# Fitting a nanobody to a charged helical surface

A protein surface rich in lysine and glutamate poses a chemical problem. Its charged groups are well solvated by water, so a binder that covers them must compensate with polar partners, while also fitting the hydrocarbon between them. The dynein light chain from Albugo presents such a site, largely helical, with valine, isoleucine and alanine interspersed among the charges.

Target sequence: MSAFEVASYFWKGFFFDEMHGESKYEFRQVKDEVEIVVQKAISKVIDGQEYDHIKANDCIQNVLKVCIDELKQVSTNFKFIVTCHFQQRKGAALESHSSVYWDEDTDGSCVITWESSSLTAILYVYGLAL

Starting nanobody: QVQLVESGGGLVQAGGSLRLSCAASRRLSSAFTMAWFRQAPGKEREFVAKIEWSDGDTTYGDSVKGRFTISRDKGKNTVYLQMDSLKPEDTAVYYCAAGLGYRDSDSAESFSYWGQGTQVTVSS

A model of the two together, with the target as the first chain:
Amino acid sequence: MSAFEVASYFWKGFFFDEMHGESKYEFRQVKDEVEIVVQKAISKVIDGQEYDHIKANDCIQNVLKVCIDELKQVSTNFKFIVTCHFQQRKGAALESHSSVYWDEDTDGSCVITWESSSLTAILYVYGLAL
Amino acid sequence: QVQLVESGGGLVQAGGSLRLSCAASRRLSSAFTMAWFRQAPGKEREFVAKIEWSDGDTTYGDSVKGRFTISRDKGKNTVYLQMDSLKPEDTAVYYCAAGLGYRDSDSAESFSYWGQGTQVTVSS
Repeated sequence: MSAFEVASYFWKGFFFDEMHGESKYEFRQVKDEVEIVVQKAISKVIDGQEYDHIKANDCIQNVLKVCIDELKQVSTNFKFIVTCHFQQRKGAALESHSSVYWDEDTDGSCVITWESSSLTAILYVYGLAL
Repeated sequence: QVQLVESGGGLVQAGGSLRLSCAASRRLSSAFTMAWFRQAPGKEREFVAKIEWSDGDTTYGDSVKGRFTISRDKGKNTVYLQMDSLKPEDTAVYYCAAGLGYRDSDSAESFSYWGQGTQVTVSS
């Protein structure tokens, strides 16, 4: 191994994990785990609850807190953004879209929905590789 | 990626006890279910026990229910299998497995990560 090859390996280890170009910095590799963690967080907080506009804000904040705490356990290789939307099930349509300027090879997002007879909860999770 | 390393296998007399350990290479999130499977020579891999990482909920195969106990130590990223009242029929290679979202399955196809296995031999 030449001196330049050794320096290249140490450089990658110094500024990036030697495995930085590897799957642990690709959101698609953690997406399934993220979805399950968030689904479990939603279920834990809001299972059995009816829509209640008085309690909605506190419930959303609790869902978000649990989600962020759990996502820290999934990976430290991403910055995470989680949004949570509660919608009363009264037949109204909702269209929601996002646009991003990011690294398409590493960054990503997913959408998790939870529904009851009176409530739809919609969460968007964005993971941006560090 | 999760790497799993089993230990604690060996030779034991029938009626005896043995404790298997499986260390995970990283901290596991609430998405994980950990499991033990076993495979005797010439047989298909058999479900032994599983545990939900977050809440510790356990499920056992019928052949080991009441004799084996699965547990975990979240701080050590380790799952255990305490095997009591061992029988010659328990002789097998025991595999640690990890999977995501597997509350509803004890099938091997539901687990994405596997250890190399540890031999357990129960003599008459």

Residues are numbered sequentially along each chain, not by an antibody convention. All structures and outcomes here are computed, and none is measured in the laboratory.

The nanobody binds through its loops CDR1, CDR2 and CDR3. Initially, its Arg26 and Glu52 form salt bridges with target Glu33 and Lys40, respectively. Each trial mutates the current lead, beginning with this design, and is compared with it.

## Trial 1: Leu100Tyr

Leu100, in CDR3, rests against target Glu33 and is replaced by tyrosine. The Leu100Tyr variant is predicted to bind far worse and is discarded. It cannot be placed reliably on the target, so its contacts are unknown. A rigid aromatic ring may be too bulky here.

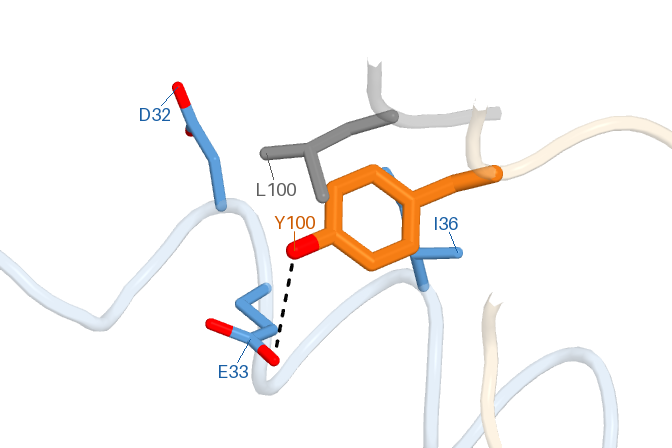
Leu100Tyr near target Asp32, Glu33 and Ile36, with the old side chain gray, the new one orange and target residues blue. Each close-up shows one of several predicted models, with close polar atoms joined by dashes; only those that persist from model to model count as bonds in the text.

## Trial 2: Arg27Met and Ser29Asn

In CDR1, Arg27 lies against target Gln73 and hydrogen-bonds to it. Ser29 hydrogen-bonds to target Glu33 and touches Gln73 and Val74. Predicted affinity for the Arg27Met/Ser29Asn variant goes down, and the current lead stands. No dependable binding geometry emerges. Removing a charge or enlarging the serine could each be responsible.

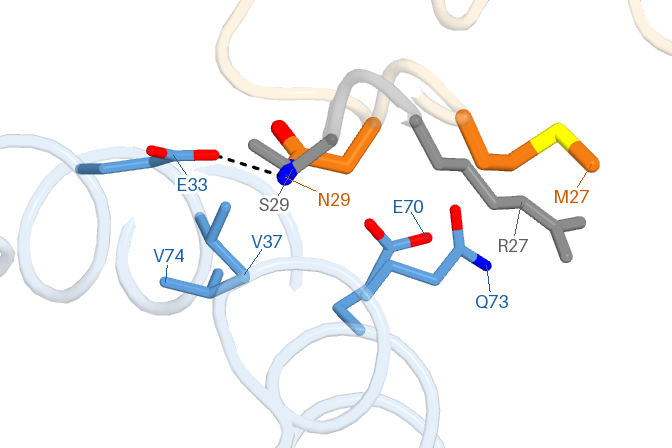
Arg27Met and Ser29Asn near target Glu33, Val37, Glu70, Gln73 and Val74.

## Trial 3: Arg27His

Here only Arg27, the partner of target Gln73, changes. Arg27His in CDR1 is predicted to disfavor binding and is set aside. The modelled complex is again uncertain. Histidine, shorter and mostly neutral, may substitute poorly for a long, positively charged chain.

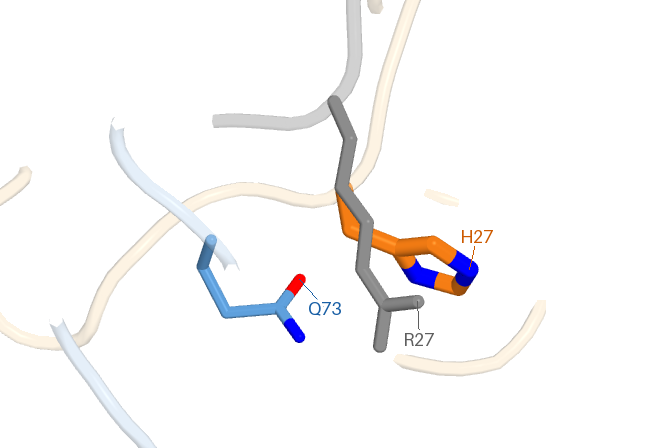
Arg27His beside target Gln73.

## Trial 4: Arg27Lys and Gly101Asp

Arg27 gives up its guanidinium group beside target Gln73, while Gly101 in CDR3, which only grazes target Ile36, gains a carboxylate. The Arg27Lys/Gly101Asp variant is expected to bind better and becomes the current lead.

Lys27 still touches Gln73, without the hydrogen bond, and Asp101 lies against target Lys40 in a salt bridge. Binder Arg26 loses its hydrogen bond to the target's Val74 backbone, and Ser29 leaves Gln73 and Val74. The new charge pair may offset these losses, but neither mutation can be credited separately.

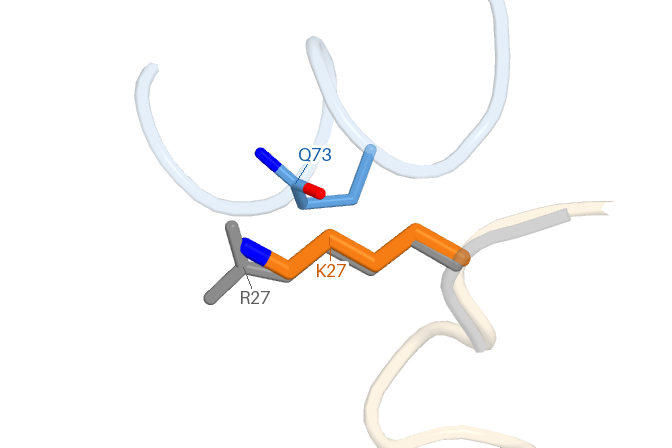
Arg27Lys beside target Gln73, with the old binder laid onto the new pose.

## Trial 5: Ser30Met and Asp104Pro

Ser30, in CDR1, hydrogen-bonds to target Glu70 and, through its backbone, to Lys40. Asp104, in CDR3, has no lasting target contact. Predicted affinity for the Ser30Met/Asp104Pro variant goes up, and both mutations are carried forward.

Met30 nestles among target Val37, Lys40, Ala41, Val66 and Glu70, with backbone hydrogen bonds to Lys40 and Glu70. Binder Glu52 regains its salt bridge with Lys40, and Tyr102 meets target Gln39 and Lys40. Meanwhile, Leu100 withdraws from target Asp32 and Ile36, and Asp101 loosens from Lys40. Burying methionine is a plausible source of the gain, although Pro104, also clear of the target, might help by stiffening its loop.

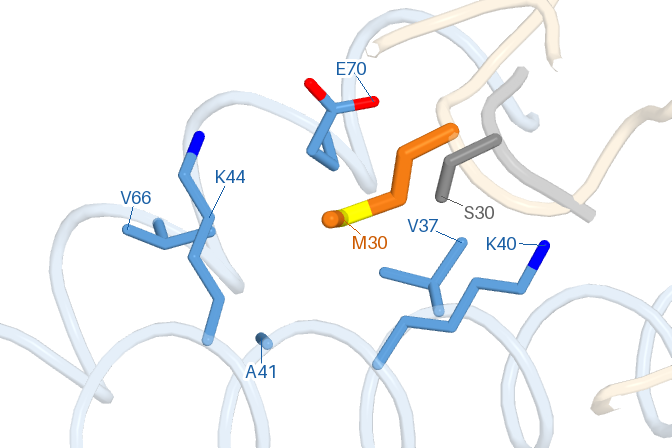
Ser30Met among target Val37, Lys40, Ala41, Lys44, Val66 and Glu70.

## Trial 6: Leu100Val

Leu100, still against target Glu33, is shortened to valine. Leu100Val is predicted to disfavor binding, so leucine stays. Val100 keeps the Glu33 contact, while binder Ala31 and Tyr102 gain contacts with target Val37 and Ile36, respectively. These changes do not explain the decline, though a short, branched chain may fit less well.

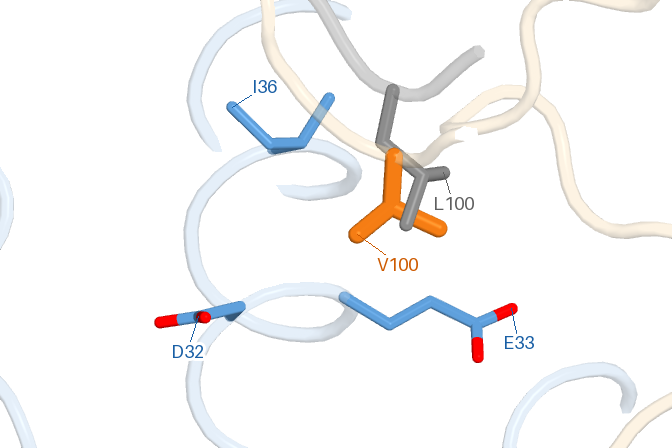
Leu100Val near target Asp32, Glu33 and Ile36.

## Trial 7: Asp101Tyr

Asp101 now only brushes target Ile36 and Lys40. The Asp101Tyr variant is expected to bind far worse and is discarded. Its position on the target is unresolved, but the result suggests that this part of CDR3 lacks room for a large ring.

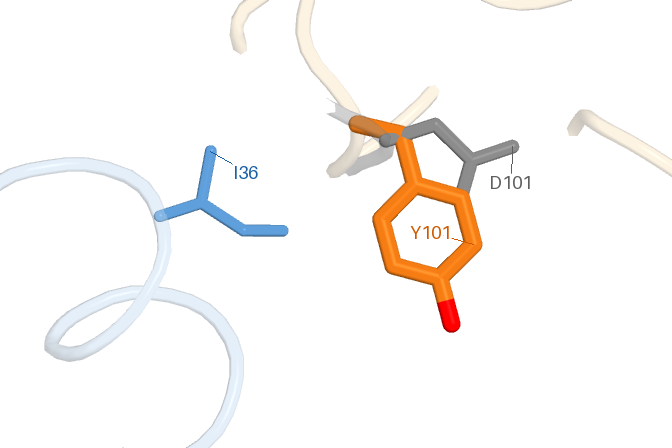
Asp101Tyr near target Ile36, with the variant laid onto the earlier design's pose.

## Trial 8: Leu100Met

Leu100, beside target Glu33, is exchanged for an unbranched residue of similar size. Predicted affinity for the Leu100Met variant rises, making it the current lead. Met100 retains the Glu33 contact, and the backbone of binder Ala31 gains a hydrogen bond to target Lys40. Flexible methionine may let the loops settle in a way that leucine, valine and tyrosine do not.

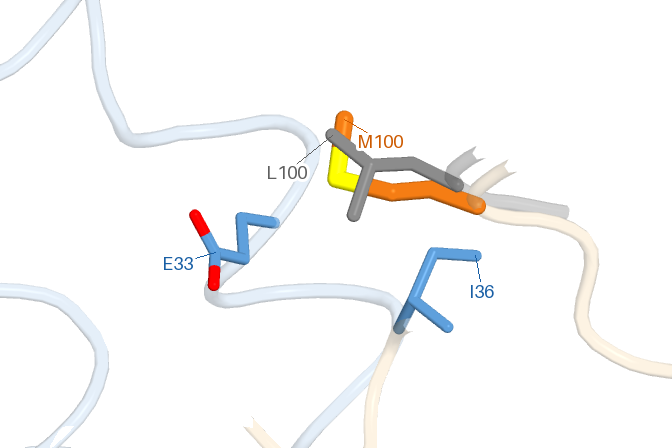
Leu100Met near target Glu33 and Ile36.

## Trial 9: Phe32Tyr and Tyr102Gln

Phe32, in CDR1, leans on target Glu33. Tyr102, in CDR3, covers target Gln39, Lys40 and Ser43 and hydrogen-bonds to Ser43. Together, Phe32Tyr and Tyr102Gln are predicted to disfavor binding, and neither is kept.

Tyr32 still meets Glu33, but Gln102 touches only target Ile36, and binder Ala31 loses its hydrogen bond to Lys40. The loss of the broad Tyr102 contact is the likelier cause, although the pairing leaves this unproven.

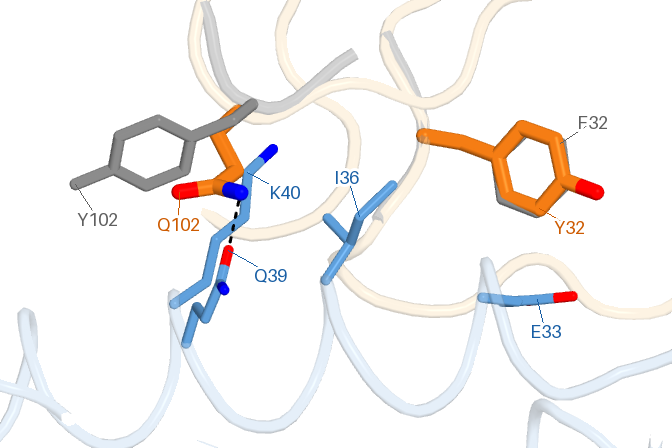
Phe32Tyr and Tyr102Gln near target Glu33, Ile36, Gln39 and Lys40, with the old binder laid onto the new pose.

## Trial 10: Phe32Trp

Phe32 alone is enlarged where it meets target Glu33. The Phe32Trp variant is predicted to bind about equally well, and the current lead is unchanged. Trp32 keeps the contact and adds a hydrogen bond to Glu33, but binder Glu52 loses its salt bridge with target Lys40. The two effects may cancel.

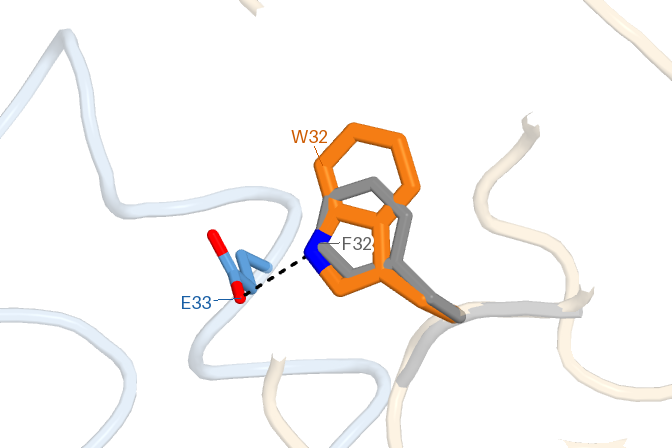
Phe32Trp beside target Glu33.

## Trial 11: Ser54Phe

Ser54, in CDR2, makes only glancing contact with target Glu70. Predicted affinity for the Ser54Phe variant goes up, and it becomes the current lead. Phe54 lies against Glu70, and neighboring binder Asp55 gains a salt bridge with target Lys44. The ring probably covers the hydrocarbon portion of the glutamate and may steady CDR2 for charge pairing.

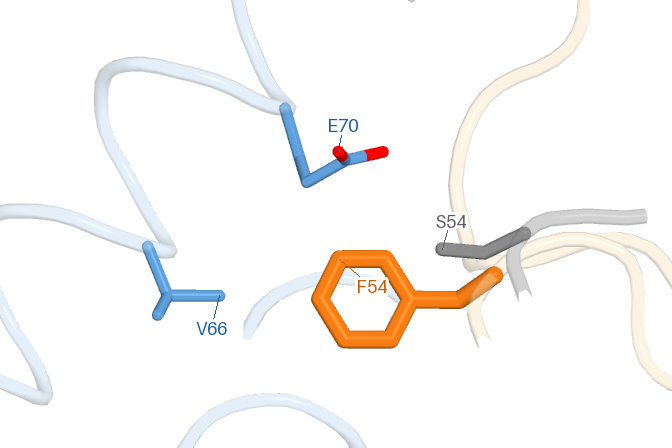
Ser54Phe near target Val66 and Glu70.

## Trial 12: Met100Leu

Met100, against target Glu33, reverts to leucine. Met100Leu is predicted to disfavor binding strongly, so methionine remains. Leu100 still touches Glu33, and binder Ala31 gains contact with target Val37, as it does in the valine variant. The contacts do not account for so large a drop, but the result again suggests a preference for an unbranched chain.

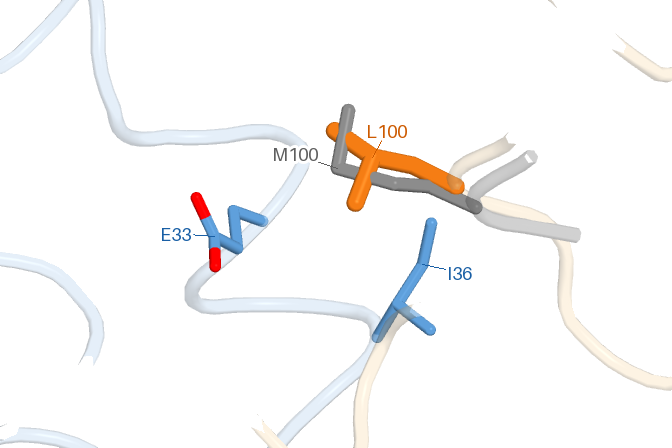
Met100Leu near target Glu33 and Ile36.

## Trial 13: Ala31Leu

Ala31, in CDR1, sits against target Ile36 while its backbone hydrogen-bonds to Lys40. The Ala31Leu variant is expected to bind far worse and is discarded. No trustworthy complex is obtained. With the backbone so close to the helix, anything much larger than a methyl group may push the loop away.

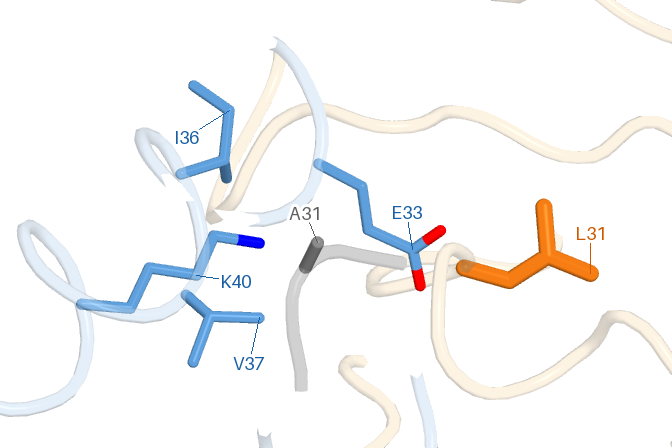
Ala31Leu near target Glu33, Ile36, Val37 and Lys40, with the variant laid onto the earlier design's pose.

## Trial 14: Asp101Asn

Asp101, whose backbone now hydrogen-bonds to target Lys40, loses its charge but keeps its shape. Predicted affinity for the Asp101Asn variant stays about the same, and aspartate is retained. Asn101 makes the same backbone bond, suggesting that compact size matters more here than charge in the current lead.

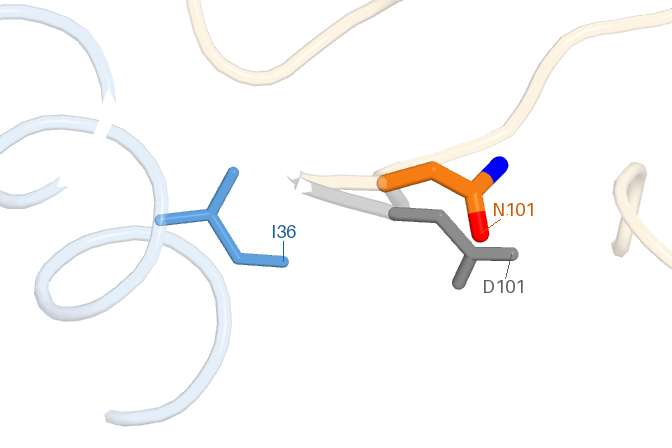
Asp101Asn near target Ile36.

## Trial 15: Ala31Gly and Phe32Ile

Ala31 loses its methyl group beside target Ile36, and Phe32 loses its ring beside target Glu33. Together, Ala31Gly and Phe32Ile are predicted to disfavor binding strongly, and both are rejected. The variant has no reliable placement. Glycine may loosen the loop, or isoleucine may replace a flat ring poorly; the effects cannot be separated.

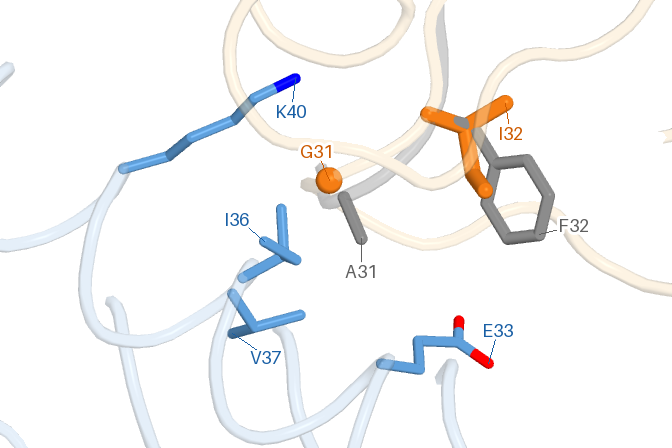
Ala31Gly and Phe32Ile near target Glu33, Ile36, Val37 and Lys40, with the variant laid onto the earlier design's pose.

## What the predictions favor

The best design is the lead from trial 11, carrying Arg27Lys, Ser30Met, Ser54Phe, Leu100Met, Gly101Asp and Asp104Pro. Its interface is modelled with confidence, and it is predicted to bind far better than the starting nanobody.

Final sequence: QVQLVESGGGLVQAGGSLRLSCAASRKLSMAFTMAWFRQAPGKEREFVAKIEWFDGDTTYGDSVKGRFTISRDKGKNTVYLQMDSLKPEDTAVYYCAAGMDYRPSDSAESFSYWGQGTQVTVSS

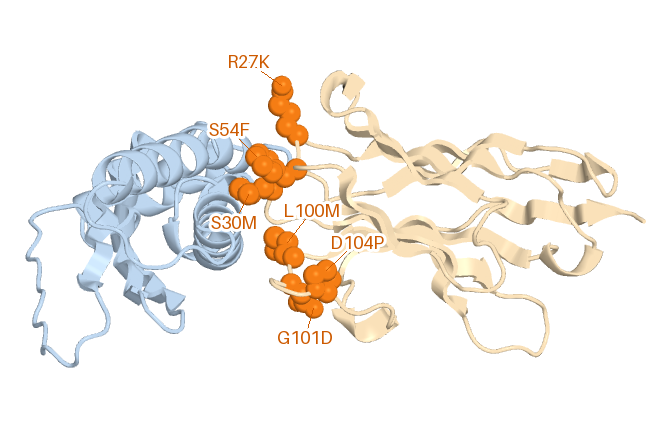
The whole final complex, with the target pale blue, the binder pale orange and side chains that differ from the start as orange spheres.

The predictions favor a binder that covers the hydrocarbon of this site while satisfying its charges. Binder Met30 reaches into the patch around target Val37, Ala41 and Val66. Target Lys40 receives a salt bridge from binder Glu52 and backbone hydrogen bonds from residues 30, 31 and 101. Target Glu33 pairs with binder Arg26 and Ser29 and is flanked by Phe32 and Met100, while target Lys44 pairs with binder Asp55.

On the binder, the favored side chains are flexible methionine at 100 and probably 30, alanine at 31, and a compact polar residue at 101. Aromatic rings suit 32 and 54, and probably 102, where tyrosine reaches target Ser43. A long, positive chain seems preferable at 27, although it makes no steady contact in the final model.

The predictions argue against bulk at 31 or 101, branched or aromatic residues at 100, histidine at 27, and removing the ring at 32 or 102, though those last changes occur only alongside other mutations.